A tyrosine at the very end of the target chain, capping a strand that lies beside a leucine-rich helix, is the most distinctive residue of this site. The target is proline iminopeptidase from Sulfolobus acidocaldarius, possibly just one domain of it, and the binder is a 71-residue minibinder. Every structure and outcome here is computed, and none is measured.

Target: MSMEIEEGYKNILGLRIYYKLFKANSEKKLITLHGGPGGSHDYLEPLSELSKHGVNVLFYDQFGCGRSEEPKELSKYTVDYGVEELEELRKQIFNDKVVILGHSYGGLLALAYAIKYKENLKGCSLFY

Starting binder: MIINLKGNKTLEQLEEARKIYVDFMEKNPDSVFKLDKKPIKFILPDMFDDEDESVVFIIDDKGKILKEIKN

Structure prediction before any mutation:
């Protein structure tokens, strides 16, 4: 068994949210934000290579995506809800400053998060 | 397009980055950046240094720096 990978579910704002953490023995923490809709973290997994270079890399399926639970209320499908989901996940997994990396929609989410919670970030990277 | 926001950013810098990112998405809806064709450090340079120099890089899909914003 590889002690490099931890995966499972966390209860985030009342929903079961799938996560996959590629561990490194360091204080460097990266959370990745996949694009959507209908996406999942899977296409971002090549970024897991960073764990071999001393970075803890966290992937998760945003609410309503991939292996994560779908909310019952359509009003939950907002960027603001995604920001709170990310903050809660950060607290439950790392509870420390992180770098976030967002692709496509995930980049919009990253910027929205940074504007509200910049004190929790060491940096933010976006690509499209 | 890649935007890197290293270090502690002001709200004004974050809003500027948001404007640039949104504008690019609106003008290039079919663009797709493929991870499997680029070195990982190209997308996420050493963002974990504690250096206090605030730098924003906008980089095209070939690694060319298009814009640099310093604090």
């Amino acid at each position: 068994m590889s002690m490099e990978i931890e995966e499972g579910y966390k209860n985030i704002l009342g929903l079961r949210i799938y996560y996959k953490l590629f561990k490194a023995n360091s204080e460097k923490k990266l959370i990745t934000l996949h694009g959507g809709p209908g996406g999942s973290h899977d296409y971002l997994e090549p970024l897991s290579e960073l764990s071999k270079h001393g970075v803890n890399v966290l992937f998760y399926d945003q609410f309503g995506c991939g292996r994560s639970e779908e909310p019952k209320e359509l009003s939950k499908y907002t960027v603001d809800y995604g920001v709170e989901e990310l903050e809660e996940l950060r607290k439950q997994i790392f509870n420390d400053k992180v770098v976030i990396l967002g692709h496509s929609y995930g980049g919009l989410l990253a910027l929205a998060y940074a504007i509200k919670y910049k004190e929790n970030l060491k940096g933010c990277s976006l690509f499209y | 397009m890649i935007i890197n926001l290293k270090g502690n950013k002001t709200l004004e810098q974050l809003e500027e980055a948001r404007k640039i990112y949104v504008d690019f998405m609106e003008k290039n809806p079919d663009s797709v950046f493929k991870l499997d064709k680029k070195p990982i450090k190209f997308i996420l340079p050493d963002m974990f240094d504690d250096e206090d120099e605030s730098v924003v890089f906008i980089i095209d899909d070939k690694g060319k720096i298009l814009k640099e914003i310093k604090n």

The binder's first strand pairs with the target's last, from C124 to Y128. Its first helix lies against target L108, L111 and I115, and a long loop continues past target F127 toward L47 and V99. Each design is made from, and compared with, the best so far, called the incumbent. The starting binder holds that role first.

## Design 1: Y21H

Y21H is a poorer predicted binder than the incumbent. From the binder's first helix, Y21 packs against target G107, L108, L111, L126, F127 and Y128, and hydrogen-bonds to the backbone of S104 and F127. Histidine yields no reliable pose, probably because its smaller ring can neither fill that space nor reach as far.

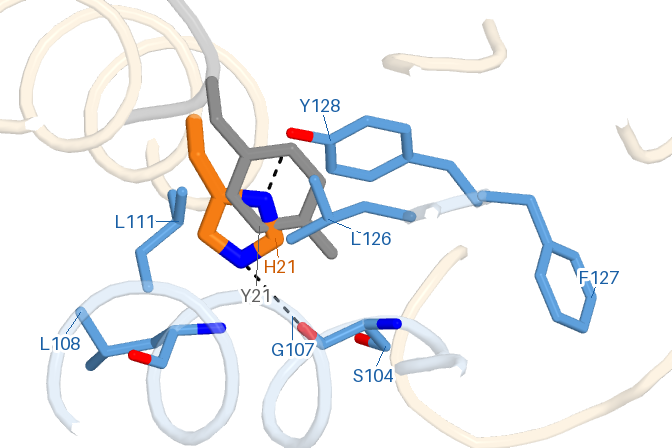
Y21H beside target S104, L108, L111 and L126 to Y128, with the old side chain gray, the new one orange and target residues blue. The close-ups each come from a single predicted structure, whose polar contacts are dashed; some don't hold up in repeat predictions, and the text doesn't count them.

## Design 2: I3A

I3A also gives a poorer predicted binder. Binder I3, in the first strand, makes a backbone hydrogen bond with target L126 and packs on its side chain. Alanine could keep the bond in principle, yet the placement becomes uncertain, suggesting that the pairing needs nonpolar bulk as well.

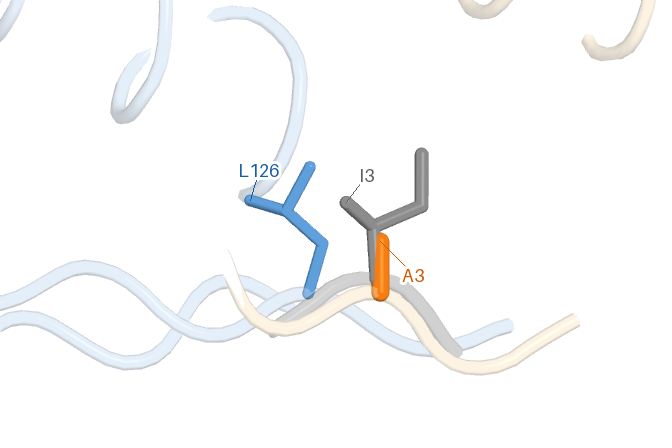
I3A next to target L126.

## Design 3: L14I+R18W+N28A+P29F

Together, L14I+R18W+N28A+P29F make a poorer predicted binder. In the incumbent's helix, L14 touches target A114, I115 and K118, and R18 touches L111. Binder N28 and P29, in the following loop, hydrogen-bond through their backbones to target Y128. No dependable complex emerges, and with helix and loop altered at once, no single replacement can be blamed.

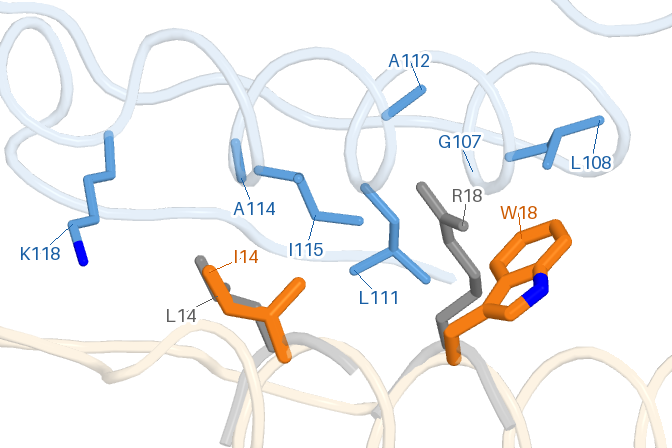
L14I and R18W facing target L111, A114, I115 and K118.

## Design 4: F48R

With F48R, the design is a poorer predicted binder. Binder F48 sits in the long loop, against target K28, K29, V55 and V99. Arginine trades an aromatic ring for a positive charge near lysines and valines, which may explain why the binder finds no settled position.

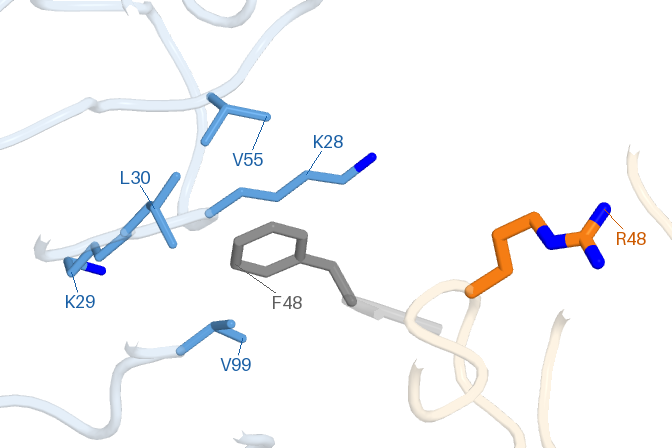
F48R, laid onto the earlier pose, near target K28, K29, V55 and V99.

## Design 5: R18L

R18L is likewise a poorer predicted binder. The helix residue R18 rests on target L111, so leucine might seem a natural partner, but the resulting pose is unreliable. The contacts do not explain this. Arginine's length, or its tolerance of water, may matter.

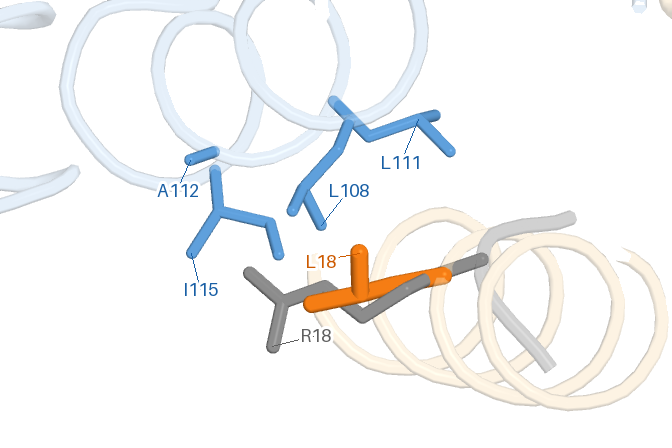
R18L beside target L108, L111, A112 and I115.

## Design 6: Y21N

A poorer predicted binder results from Y21N. Asparagine can form hydrogen bonds, but it is probably too short to reach the backbone of target S104 and F127, and it has no ring to set against L108, L111 and L126. The complex is no longer modelled with confidence.

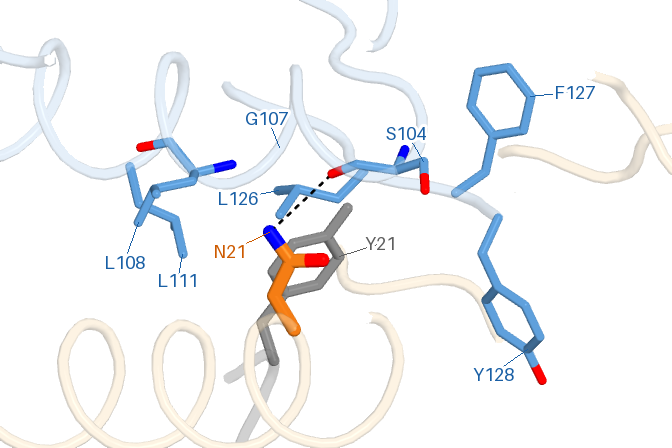
Y21N among target S104, L108, L111, L126 and F127.

## Design 7: F48I

F48I makes the design a poorer predicted binder. Isoleucine keeps this loop position nonpolar, which ought to suit target V55 and V99, yet no clear binding mode appears. Since arginine fares poorly too, the size and flat shape of phenylalanine seem to count.

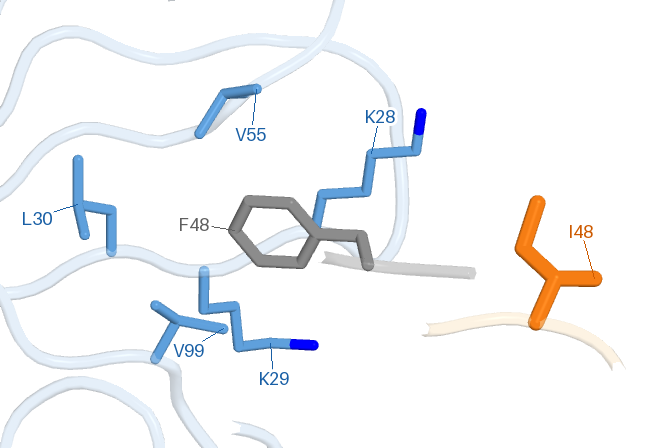
F48I, laid onto the earlier pose, near target K28, K29, V55 and V99.

## Design 8: L14D

The L14D design is a poorer predicted binder, and its docking is uncertain. Binder L14 covers target A114, I115 and K118. Aspartate might pair with the lysine, but it puts a short, charged side chain on a largely nonpolar patch and is less favorable in a helix. Either could be the cost.

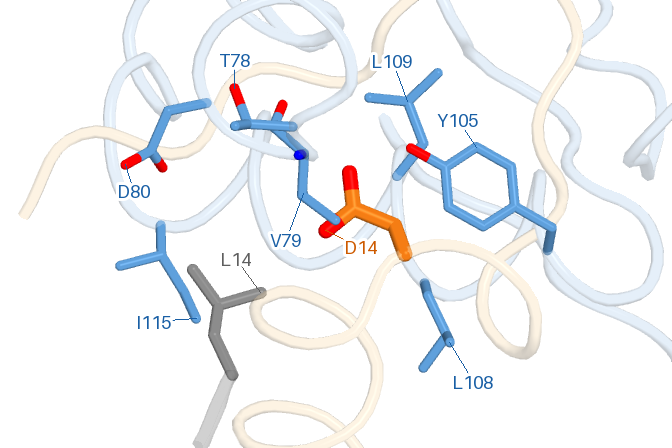
L14D, laid onto the earlier pose, with target residues including Y105, L108, L109 and I115.

## Design 9: I3T

I3T yields a poorer predicted binder. Threonine is branched like isoleucine and suits a strand, but it is smaller and offers target L126 a hydroxyl. As with alanine, no trustworthy pose remains, which points to side-chain packing more than to strand preference.

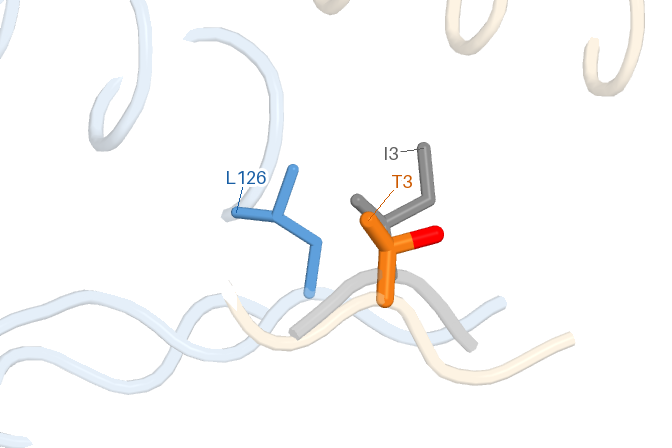
I3T next to target L126.

## Design 10: M1R

M1R, too, is a poorer predicted binder. Binder M1 begins the paired strand with a backbone hydrogen bond to target Y128. Arginine has the same backbone, so that contact does not account for the loss of a well-defined complex.

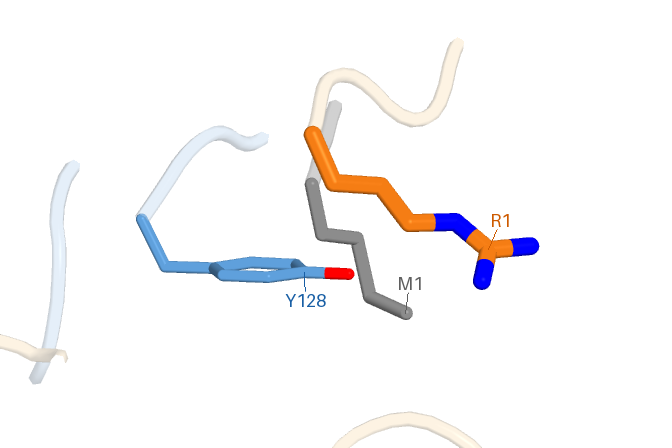
M1R next to target Y128.

## Design 11: Y21R

Y21R produces a poorer predicted binder, with no convincing placement. Arginine has the reach that histidine and asparagine lack, but it would bring a flexible, charged group between target L111, L126 and F127. The pocket appears to favor tyrosine's pairing of a rigid ring with a polar tip.

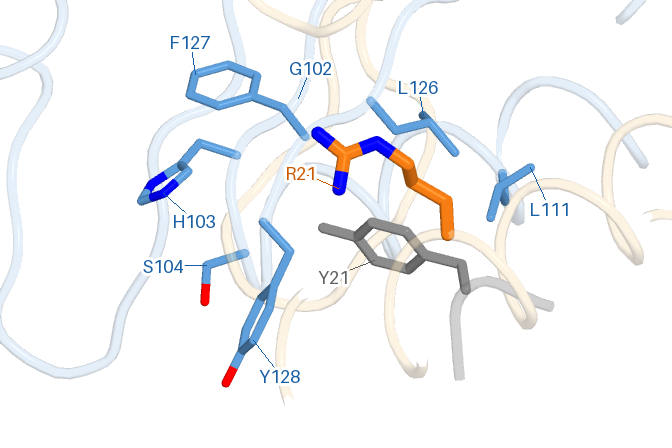
Y21R, laid onto the earlier pose, near target H103, S104, L111 and L126 to Y128.

## Design 12: M1K+N4T+K6L+F33Q

The combination M1K+N4T+K6L+F33Q is a poorer predicted binder. In the incumbent's first strand, M1 pairs with target Y128, N4 hydrogen-bonds to S125, and K6 only grazes K122. Binder F33, in the loop, packs on target F127 and Y128. The new pose is too uncertain to read. M1K echoes the positive charge of M1R, but the cause cannot be isolated.

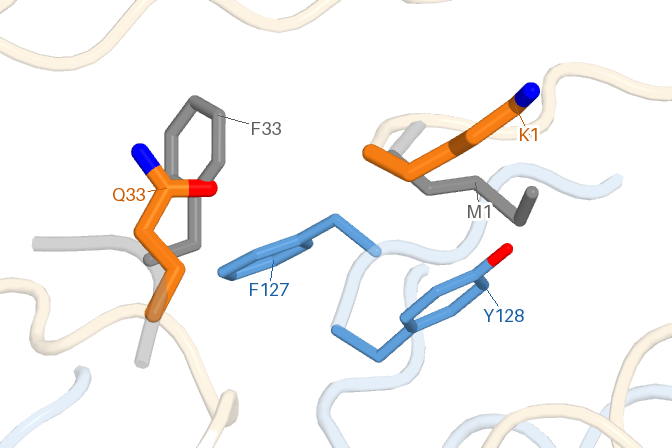
M1K and F33Q near target F127 and Y128.

## Design 13: I3Q+R18K+Y21D+I40V

I3Q+R18K+Y21D+I40V gives a poorer predicted binder. Polar side chains take the place of binder I3 on target L126 and binder Y21 in its pocket. Milder changes affect binder R18, on target L111, and binder I40, on target L50. No firm pose results. The earlier single replacements make positions 3 and 21 plausible causes, without clearing the others.

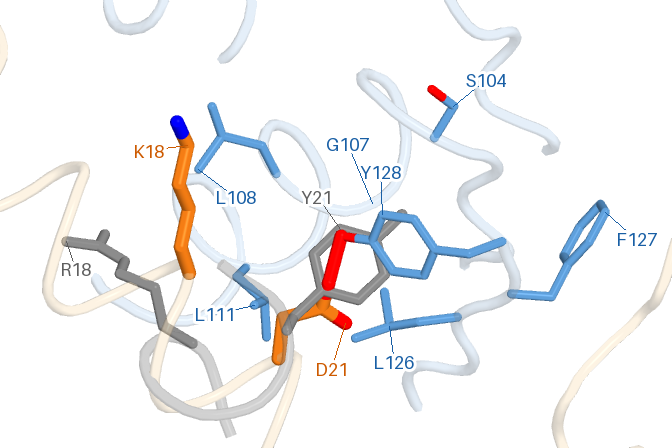
Y21D and R18K near target S104, L108, L111 and L126 to Y128.

## Design 14: N28Y

N28Y is a better predicted binder and becomes the incumbent. The backbone hydrogen bond from binder N28 to target Y128 disappears, and the new tyrosine hardly touches that residue. Further along the binder loop, V32 takes over from S31 in packing on target Y128, and F33 gains a backbone hydrogen bond to target H103. The benefit therefore seems indirect, coming from a repositioned loop.

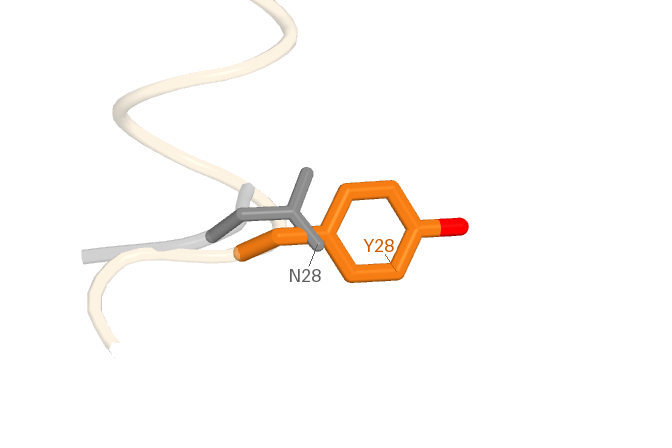
N28Y, with no target residue close enough to be drawn.

## Design 15: V32P

V32P is a far poorer predicted binder than the new incumbent, and it lacks a credible pose. Binder V32 has just come to rest on target Y128. Proline restricts the backbone and removes an amide hydrogen, so it may distort the loop right beside the bond from binder F33 to target H103.

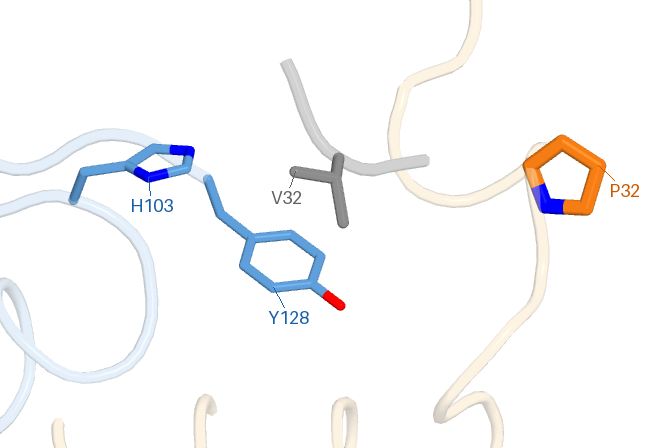
V32P, laid onto the earlier pose, near target H103 and Y128.

## Design 16: E15A

With E15A comes a far poorer predicted binder. Binder E15, in the first helix, merely brushes target I115, yet the alanine version cannot be placed reliably. So light a contact does not explain so large an effect. The glutamate might support the binder's own structure.

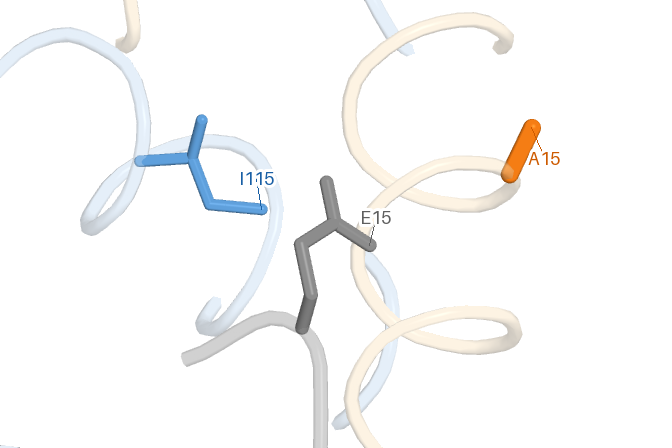
E15A, laid onto the earlier pose, near target I115.

## Design 17: K9N

K9N gives a better predicted binder and is carried forward. In the binder loop before the first helix, lysine and asparagine alike only skim target K118. Binder L5 gains packing on target L126, while binder G7 and I43 lose backbone hydrogen bonds to target K122 and S125, and binder L44 leaves target L30. These shifts do not clearly explain the gain, though removing a positive charge near target K118 may help.

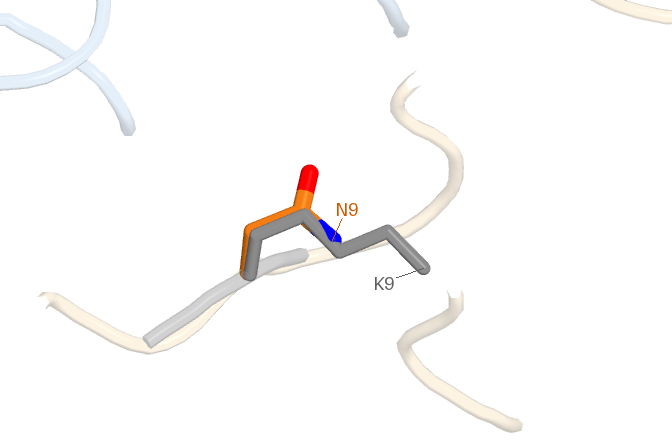
K9N, with no target residue close enough to be drawn.

## Design 18: N4K+F33Q+K38I+E68K

N4K+F33Q+K38I+E68K is a far better predicted binder and takes over as incumbent. Binder K4 gives up the hydrogen bond that N4 made to target S125. Binder Q33 keeps both the backbone bond to target H103 and the packing on F127 and Y128, so a ring is not essential there. Binder I38, in the loop, just reaches target F127, and position 68, in the third strand, makes no lasting contact before or after.

Elsewhere, binder L35 gains packing on target P46, binder P45 meets target V99, and binder I43 recovers its bond to target S125. Binder I2, L5 and R18 lose packing on target F127, L126 and L111, respectively. The long loop may be better seated, but no one replacement can take the credit. F33Q also appears in design 12, with different partners and the opposite outcome.

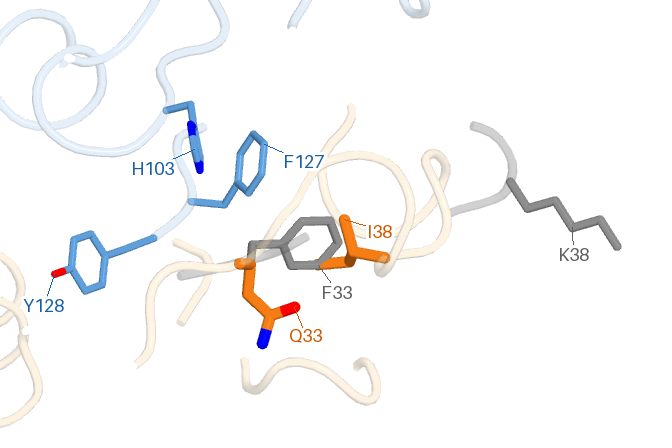
F33Q and K38I near target H103, F127 and Y128.

## What the predictions favor

Design 18 is the best overall. It carries N4K+K9N+N28Y+F33Q+K38I+E68K, has a confidently modelled interface, and is a far better predicted binder than the start.

Final binder: MIIKLKGNNTLEQLEEARKIYVDFMEKYPDSVQKLDKIPIKFILPDMFDDEDESVVFIIDDKGKILKKIKN

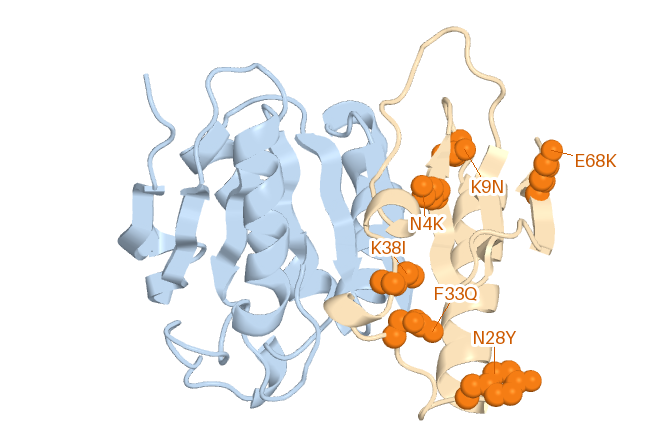
The final complex, with the target pale blue, the binder pale orange and side chains that differ from the start as orange spheres.

The predictions favor a strand that pairs through binder M1, I3 and L5 with target Y128, L126 and C124, with a bulky nonpolar side chain at position 3. In the binder helix, they favor tyrosine at 21, packing among target leucines and aromatics while bonding to the backbone, and leucine at 14 over target A114 and I115. Binder R18 and E15 are worth keeping, although their contacts do not show why.

In the long loop, the favored binder has V32 on target Y128, a backbone bond from position 33 to target H103, and nonpolar residues from L35 to F48 spread over the target. Phenylalanine is preferred at 48, although its final partners, target K118 and L121 to G123, differ from those it was tested against. The gains come with changes at the margins of the interface, seemingly by letting the loops resettle. The predictions argue against small or polar side chains at binder position 3, aspartate at 14, proline at 32, a positive charge at 1, and giving up the tyrosine at 21.